# Fitting a minibinder to the loops of MsrB

How can a small helical protein grip a surface where charged arginines lie among aromatic rings and exposed backbone? That is the problem posed by this site on peptide methionine sulfoxide reductase MsrB, which is built mostly from loops, with some strand residues alongside. Every structure and binding effect here is a computational prediction, with no experimental measurement behind it.

The target's sequence is: MLTRRFILFSGAACLAGGTGLLSLLSKTAWQAHAASGNFPFALDDDEWRKRLTAQQYAILRRHGTERPYSSALNNEKRRGIFVCAGCEKELFSSTTKYDSRTGWPSFWMPISKEAVGESRDTSYGMVRTEIHCAYCGGHLGHVFNDGPPPTGLRYCMNGDAMLFKPFDS

The 74-residue binder starts as: MARAELEAALKLFEDPDGREEAMRRFYLLFKKYSDDEEAQDEADDLVVMFFQGGGQVSPAFLRRRMRRLISKVQ

Predicted starting complex, target first:
Amino acid sequence: MLTRRFILFSGAACLAGGTGLLSLLSKTAWQAHAASGNFPFALDDDEWRKRLTAQQYAILRRHGTERPYSSALNNEKRRGIFVCAGCEKELFSSTTKYDSRTGWPSFWMPISKEAVGESRDTSYGMVRTEIHCAYCGGHLGHVFNDGPPPTGLRYCMNGDAMLFKPFDS
Amino acid sequence: MARAELEAALKLFEDPDGREEAMRRFYLLFKKYSDDEEAQDEADDLVVMFFQGGGQVSPAFLRRRMRRLISKVQ
């Protein structure tokens, strides 16, 4: 999926004998991704691999995109809070969730301006604004200008990068 | 009948006002009818390029790829 599937992470790059150097060069070449080290919640890569499922890791730490319609959170309609699957920082309220009909969970605003960070993503010849967790730097998705009122924004998030915490017990 | 339904979605895609619905229909139908994992991955890419491309990927390019995918369906 590097050219065909976005959710395949760079396991092959980690396996080759020169992948240590290539991994370092890749990290230095991708300044606007989750591996940048200025976040309040930071773990070693091995600790992330132990903490996260393979799918969560591929998205949060390797900038993967889940398949359309694949996350149960796409259809989640209960009242509650969507938190980062990596660090449990609160990211989005259910009150800003809407059906974008795109196949990914979508929101018109984060729970606070400080909940998420932004970076420029130029992959695949497209220019997009990447959205990541402001606390751990985990990749979440992208934001677009085709969303509904009041903001006009569409935060198109990977459901597998988040956990849902319903208000009811 | 799978090919006929996919061709109908492709025809709807030619109309600028129907493109979002066309891509959604095409993807869901293709996912339902295709057993080819590589072709399904290509369909995933089309949906990403369309809904997450911000209009940067031309309809002509997407249409050519959709037609190619139809040719892979029995």

Edits are always to the binder, and each variant is built from and compared with the incumbent, the best design so far.

## The first half of helix 3

What does E to A at position 42 do? The variant ranks about level with the incumbent, which stays. Neither side chain makes steady contact with the target, so the lost charge probably has little to do there. Binder V48 picks up packing on target Y124, without evident benefit.

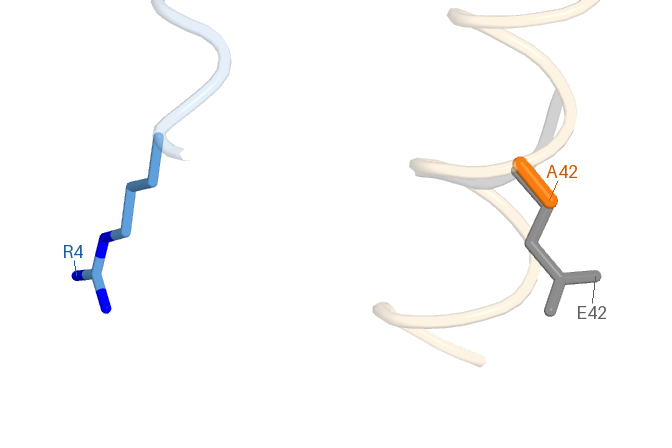
E to A at position 42 near target R4, with the old side chain gray, the new one orange and target residues blue, as in all the close-ups. Dashes in these pictures mark polar contacts in a single prediction; a bond that most other predictions lack is treated as absent in the text.

And E to Q at position 42? Predicted affinity is again essentially unchanged, and the edit is not kept. Glutamine preserves the length of glutamate without its charge, and it too finds no steady partner.

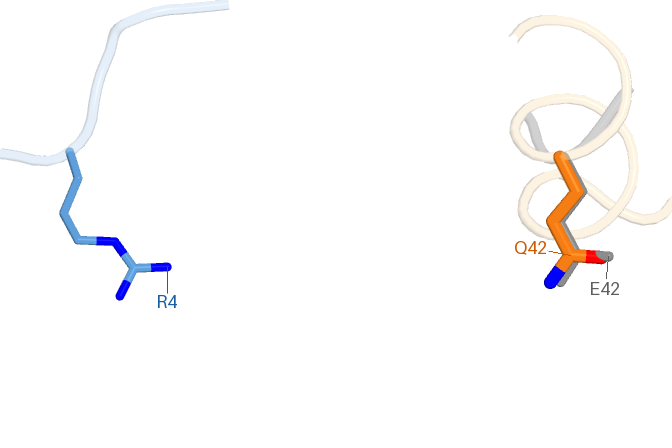
E to Q at position 42, with target R4.

## Helices 2 and 3 across the target's loops

How does the binder fare with R to Y at position 24 and V to D at position 48? It ranks far lower. Binder R24, in helix 2, packs on target R101 and hydrogen-bonds to its backbone; tyrosine keeps only the packing. Aspartate at 48 sets a charge against target W104, where valine offers a nonpolar surface. The pose shifts, and binder Q52 loses its packing on target F144. Either edit could be responsible.

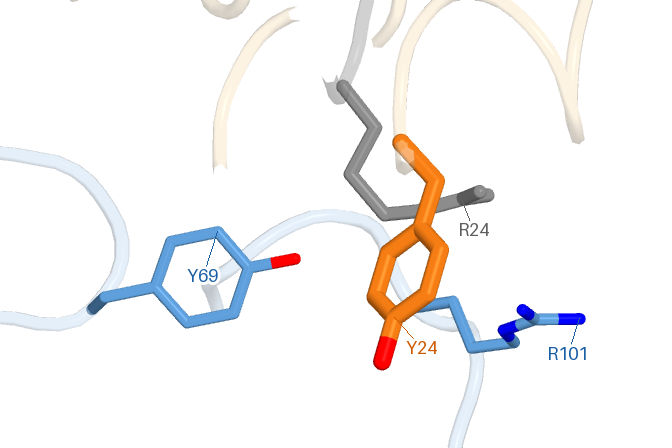
R to Y at position 24, with target Y69 and R101.

What comes of D to E at position 44 with F to Y at position 51? The pair is predicted to impair binding severely. The longer acid keeps the salt bridge to target R67 but no longer packs on P68. Tyrosine retains phenylalanine's packing on target T102 and backbone hydrogen bond to R154, and also reaches W104. These modest differences do not readily explain so large a drop.

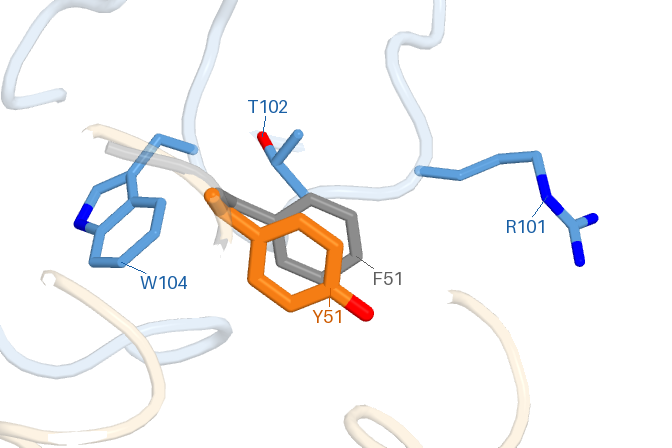
F to Y at position 51, with target R101, T102 and W104.

What about R to E at position 24 with F to L at position 51? This variant underperforms by a wide margin in silico. It yields no reliable model of the complex, so new contacts cannot be read. Glutamate might seem a natural partner for target R101, but it cannot donate arginine's hydrogen bond, while leucine removes the ring lying on target T102. Their effects cannot be separated.

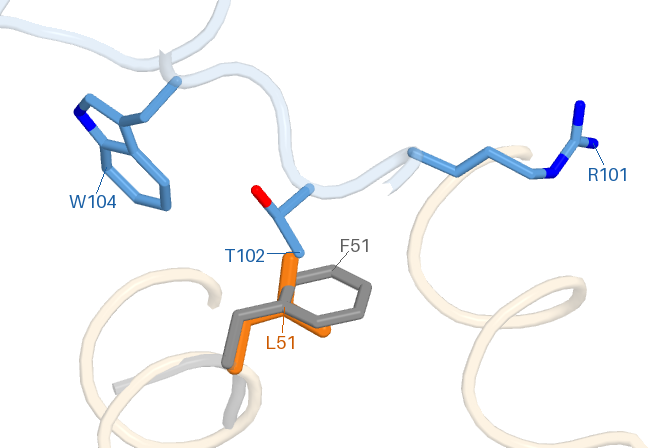
F to L at position 51, laid onto the earlier design's pose, with target R101, T102 and W104.

What happens with F to D at position 51 alone? Predicted affinity is much lower. Aspartate still meets target T102 and keeps the backbone bond to R154, even adding contact with W104 and a hydrogen bond to the backbone of G103. The likely cost is replacing a broad nonpolar ring with a carboxylate that must shed water to fit.

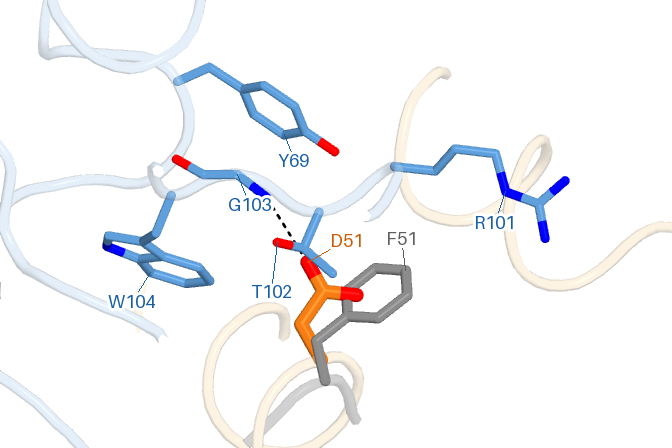
F to D at position 51, with target Y69, R101, T102, G103 and W104.

Where do Y to F at position 27 and V to A at position 57 leave the design? It ranks far below the incumbent. Both rings at 27, in helix 2, pack on target P68 and Y69. In the loop after helix 3, alanine gives up valine's glancing touch on target M126. So small a change in contacts leaves the size of the loss unexplained.

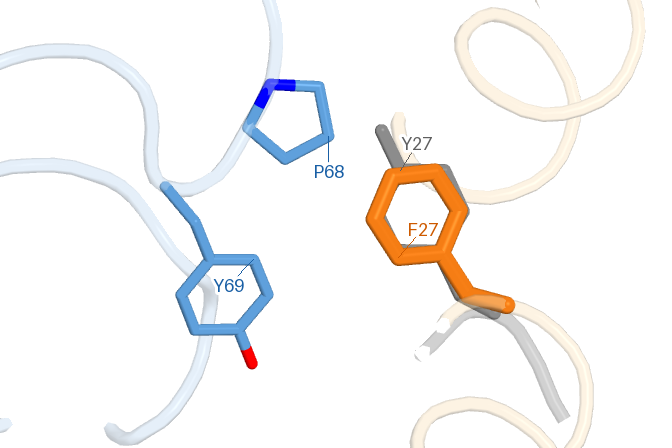
Y to F at position 27, with target P68 and Y69.

What is the effect of D to Q at position 44 with G to P at position 54? Predicted affinity falls sharply, and the complex cannot be modelled with confidence. Neutral glutamine cannot form aspartate's salt bridge to target R67. Binder G54 has no steady target contact, but proline could restrict the loop that follows helix 3. Neither edit is tested alone.

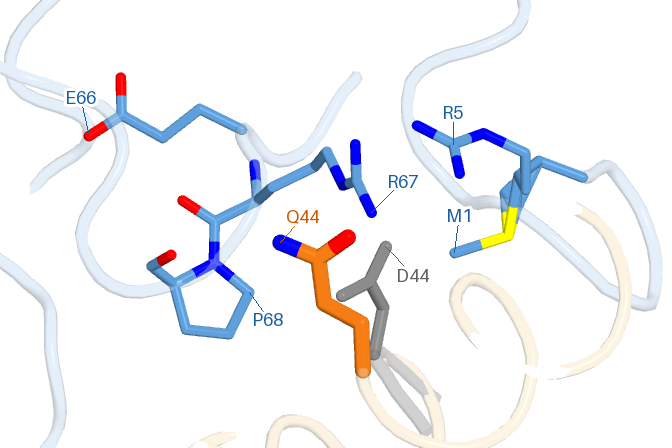
D to Q at position 44, laid onto the earlier design's pose, with target M1, R5, E66, R67 and P68.

## The strand residues and target R101

What does Q to S at position 52 do? The edit is predicted to impair binding greatly. Near the end of helix 3, glutamine packs on target W104, F144 and C156 and hydrogen-bonds to R128. With serine, no dependable pose emerges. It is probably too short to reach these partners, suggesting that the position needs length as well as polarity.

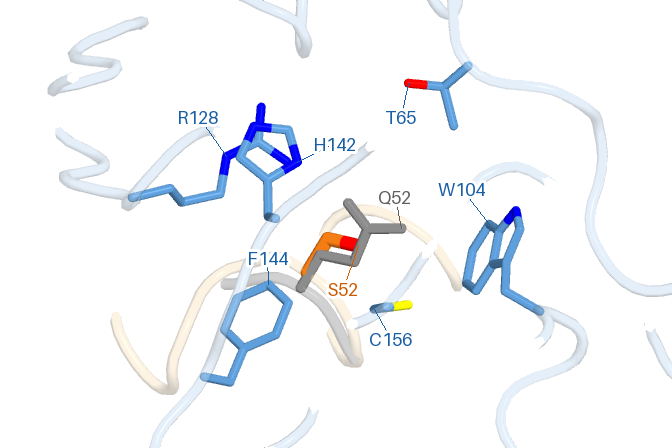
Q to S at position 52, with target T65, W104, R128, H142, F144 and C156.

How does R to A at position 24 compare? It ranks much lower. Alanine merely grazes target Y69, abandoning both the packing on target R101 and the hydrogen bond to its backbone. Those interactions apparently outweigh any repulsion between the neighboring arginines, a reading consistent with the tyrosine and glutamate variants.

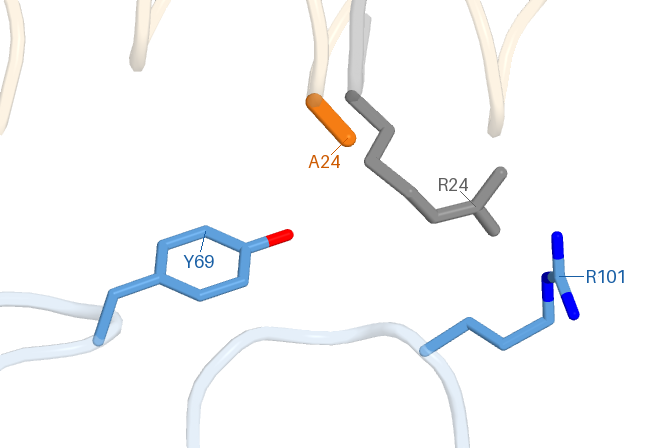
R to A at position 24, with target Y69 and R101.

## The early turns of helix 3

What follows from E to R at position 38? Predicted affinity stays about the same, so the starting design remains the incumbent. Neither residue steadily touches the target, which may be why the charge reversal is tolerated. Binder D45 and V48 gain contact with target Y124, to no clear advantage.

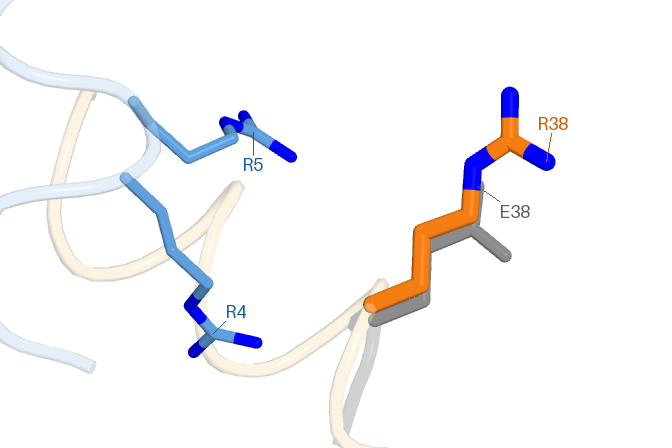
E to R at position 38, with target R4 and R5.

And D to R at position 45? The variant performs much like the incumbent in silico and is set aside. Arginine packs on target Y124, whereas aspartate has no steady partner. However, the pose shifts and binder D44 slips off target P68, so gain and loss may cancel.

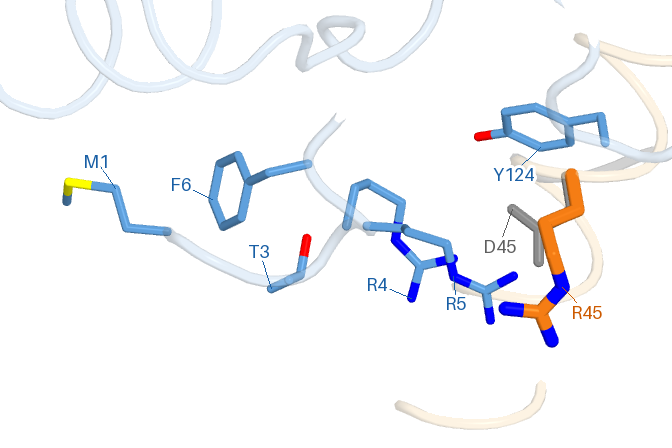
D to R at position 45, with target M1, T3, R4, R5, F6 and Y124.

What does D to P at position 41 bring? It ranks higher and becomes the incumbent. Neither residue holds a steady target contact, though proline could alter the local shape of the helix. Binder D45 and V48 engage target Y124, but they do so in the position 38 variant too, so the contacts do not explain the gain.

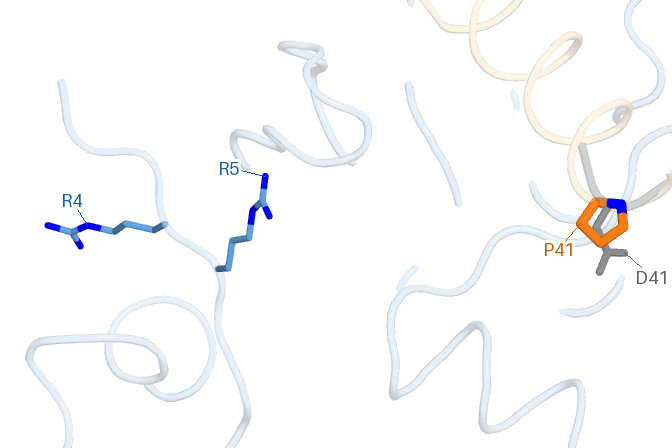
D to P at position 41, with target R4 and R5.

## The middle of helix 3 and its neighbors

What results from P to D at position 41 with V to H at position 47? The variant outperforms the incumbent in silico and replaces it. The restored aspartate has no steady target contact. Histidine preserves valine's packing on target P68 and W104 and adds a hydrogen bond to the backbone of T102. Since H47 is now the only difference from the start, it earns the credit over that design, plausibly by combining a flat packing surface with a polar nitrogen.

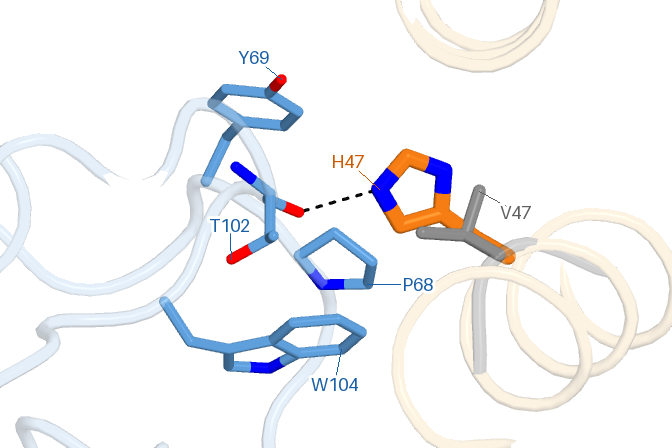
V to H at position 47, with target P68, Y69, T102 and W104.

How do D to Y at position 45 and M to W at position 49 fare? The ranking hardly moves, and neither edit is kept. Tyrosine, unlike aspartate, packs on target Y124 and hydrogen-bonds to the backbone of F9. Tryptophan turns methionine's light touch on target M126 into packing and bonds to the backbone of Y124. Why these additions bring no predicted gain is unclear.

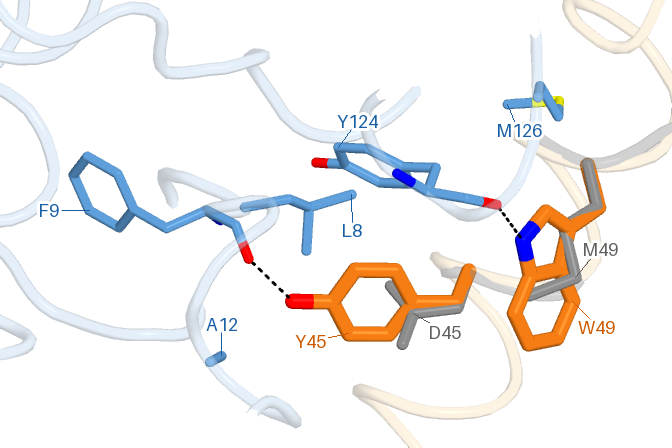
D to Y at position 45 and M to W at position 49, with the old binder laid onto the new pose, beside target L8, F9, A12, Y124 and M126.

What about Y to F at position 27 with H to L at position 47? Predicted affinity is lower, and the incumbent stands. The ring at 27 still rests on target P68 and Y69. Leucine packs on target P68, Y69 and W104 but cannot make histidine's bond to T102. Binder D41 gains a salt bridge to target R67, while binder Q52 leaves W104. The missing hydrogen bond is a plausible cause, although F27 also appears in an earlier losing pair.

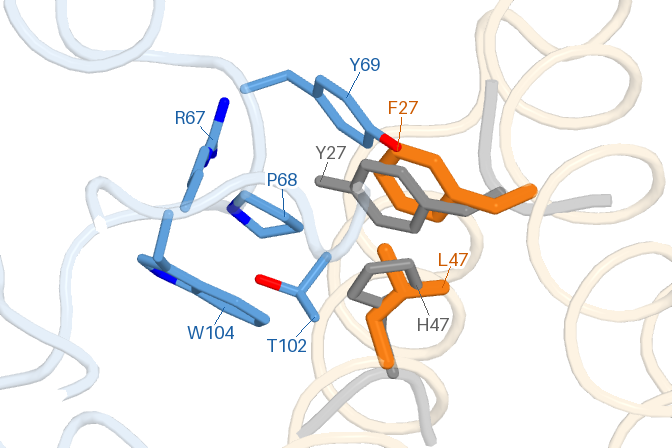
H to L at position 47 and Y to F at position 27, with target R67, P68, Y69, T102 and W104.

What do D to F at position 44 and V to I at position 48 do? Together they are predicted to improve binding, and both are kept. In the incumbent, aspartate packs on target R67 and P68 without its original salt bridge; phenylalanine extends that coverage to T65 and E66. Isoleucine keeps valine's contact with target W104 and reaches Y124, as does binder M49, while binder D41 pairs with target R67. Broader nonpolar packing probably helps, but neither edit can be credited alone.

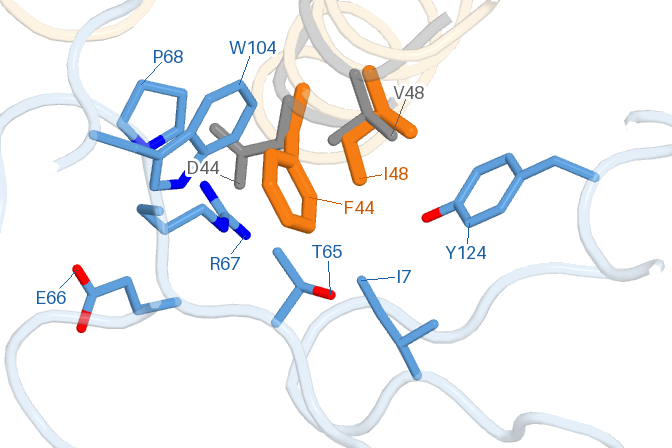
D to F at position 44 and V to I at position 48, with target I7, T65, E66, R67, P68, W104 and Y124.

## What MsrB wants from a binder

The best design carries F44, H47 and I48. It ranks far higher than the start, and its interface is modelled with confidence.

Its sequence is: MARAELEAALKLFEDPDGREEAMRRFYLLFKKYSDDEEAQDEAFDLHIMFFQGGGQVSPAFLRRRMRRLISKVQ

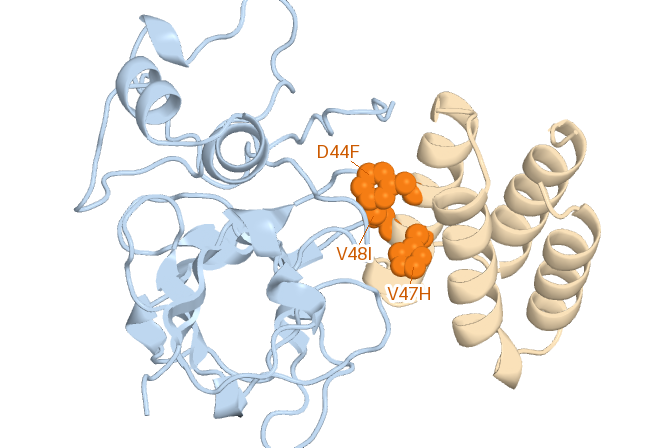
The whole final complex, with the target pale blue, the binder pale orange and side chains that differ from the start as orange spheres.

The predictions favor a helix 3 that combines nonpolar packing with well-placed hydrogen bonds. Binder position 47 suits histidine, which covers target P68 and W104 while bonding to the backbone of T102. Position 51 suits phenylalanine against target T102, and position 52 a long polar glutamine reaching target W104, F144 and R128. Phenylalanine at 44 and isoleucine at 48 are favored as a pair, with binder D41 supplying a negative charge for target R67.

In helix 2, the predictions favor arginine at 24 against target R101, which also pairs with binder E21. Tyrosine at 27 is the safer choice over target P68 and Y69, though it is never changed alone.

The clearest things to avoid, on these predictions, are short side chains at 24 and 52 and an acid at 51. Positions 38, 42 and 45 tolerate the edits tried, and extra contact with target Y124 does not by itself reliably raise predicted affinity.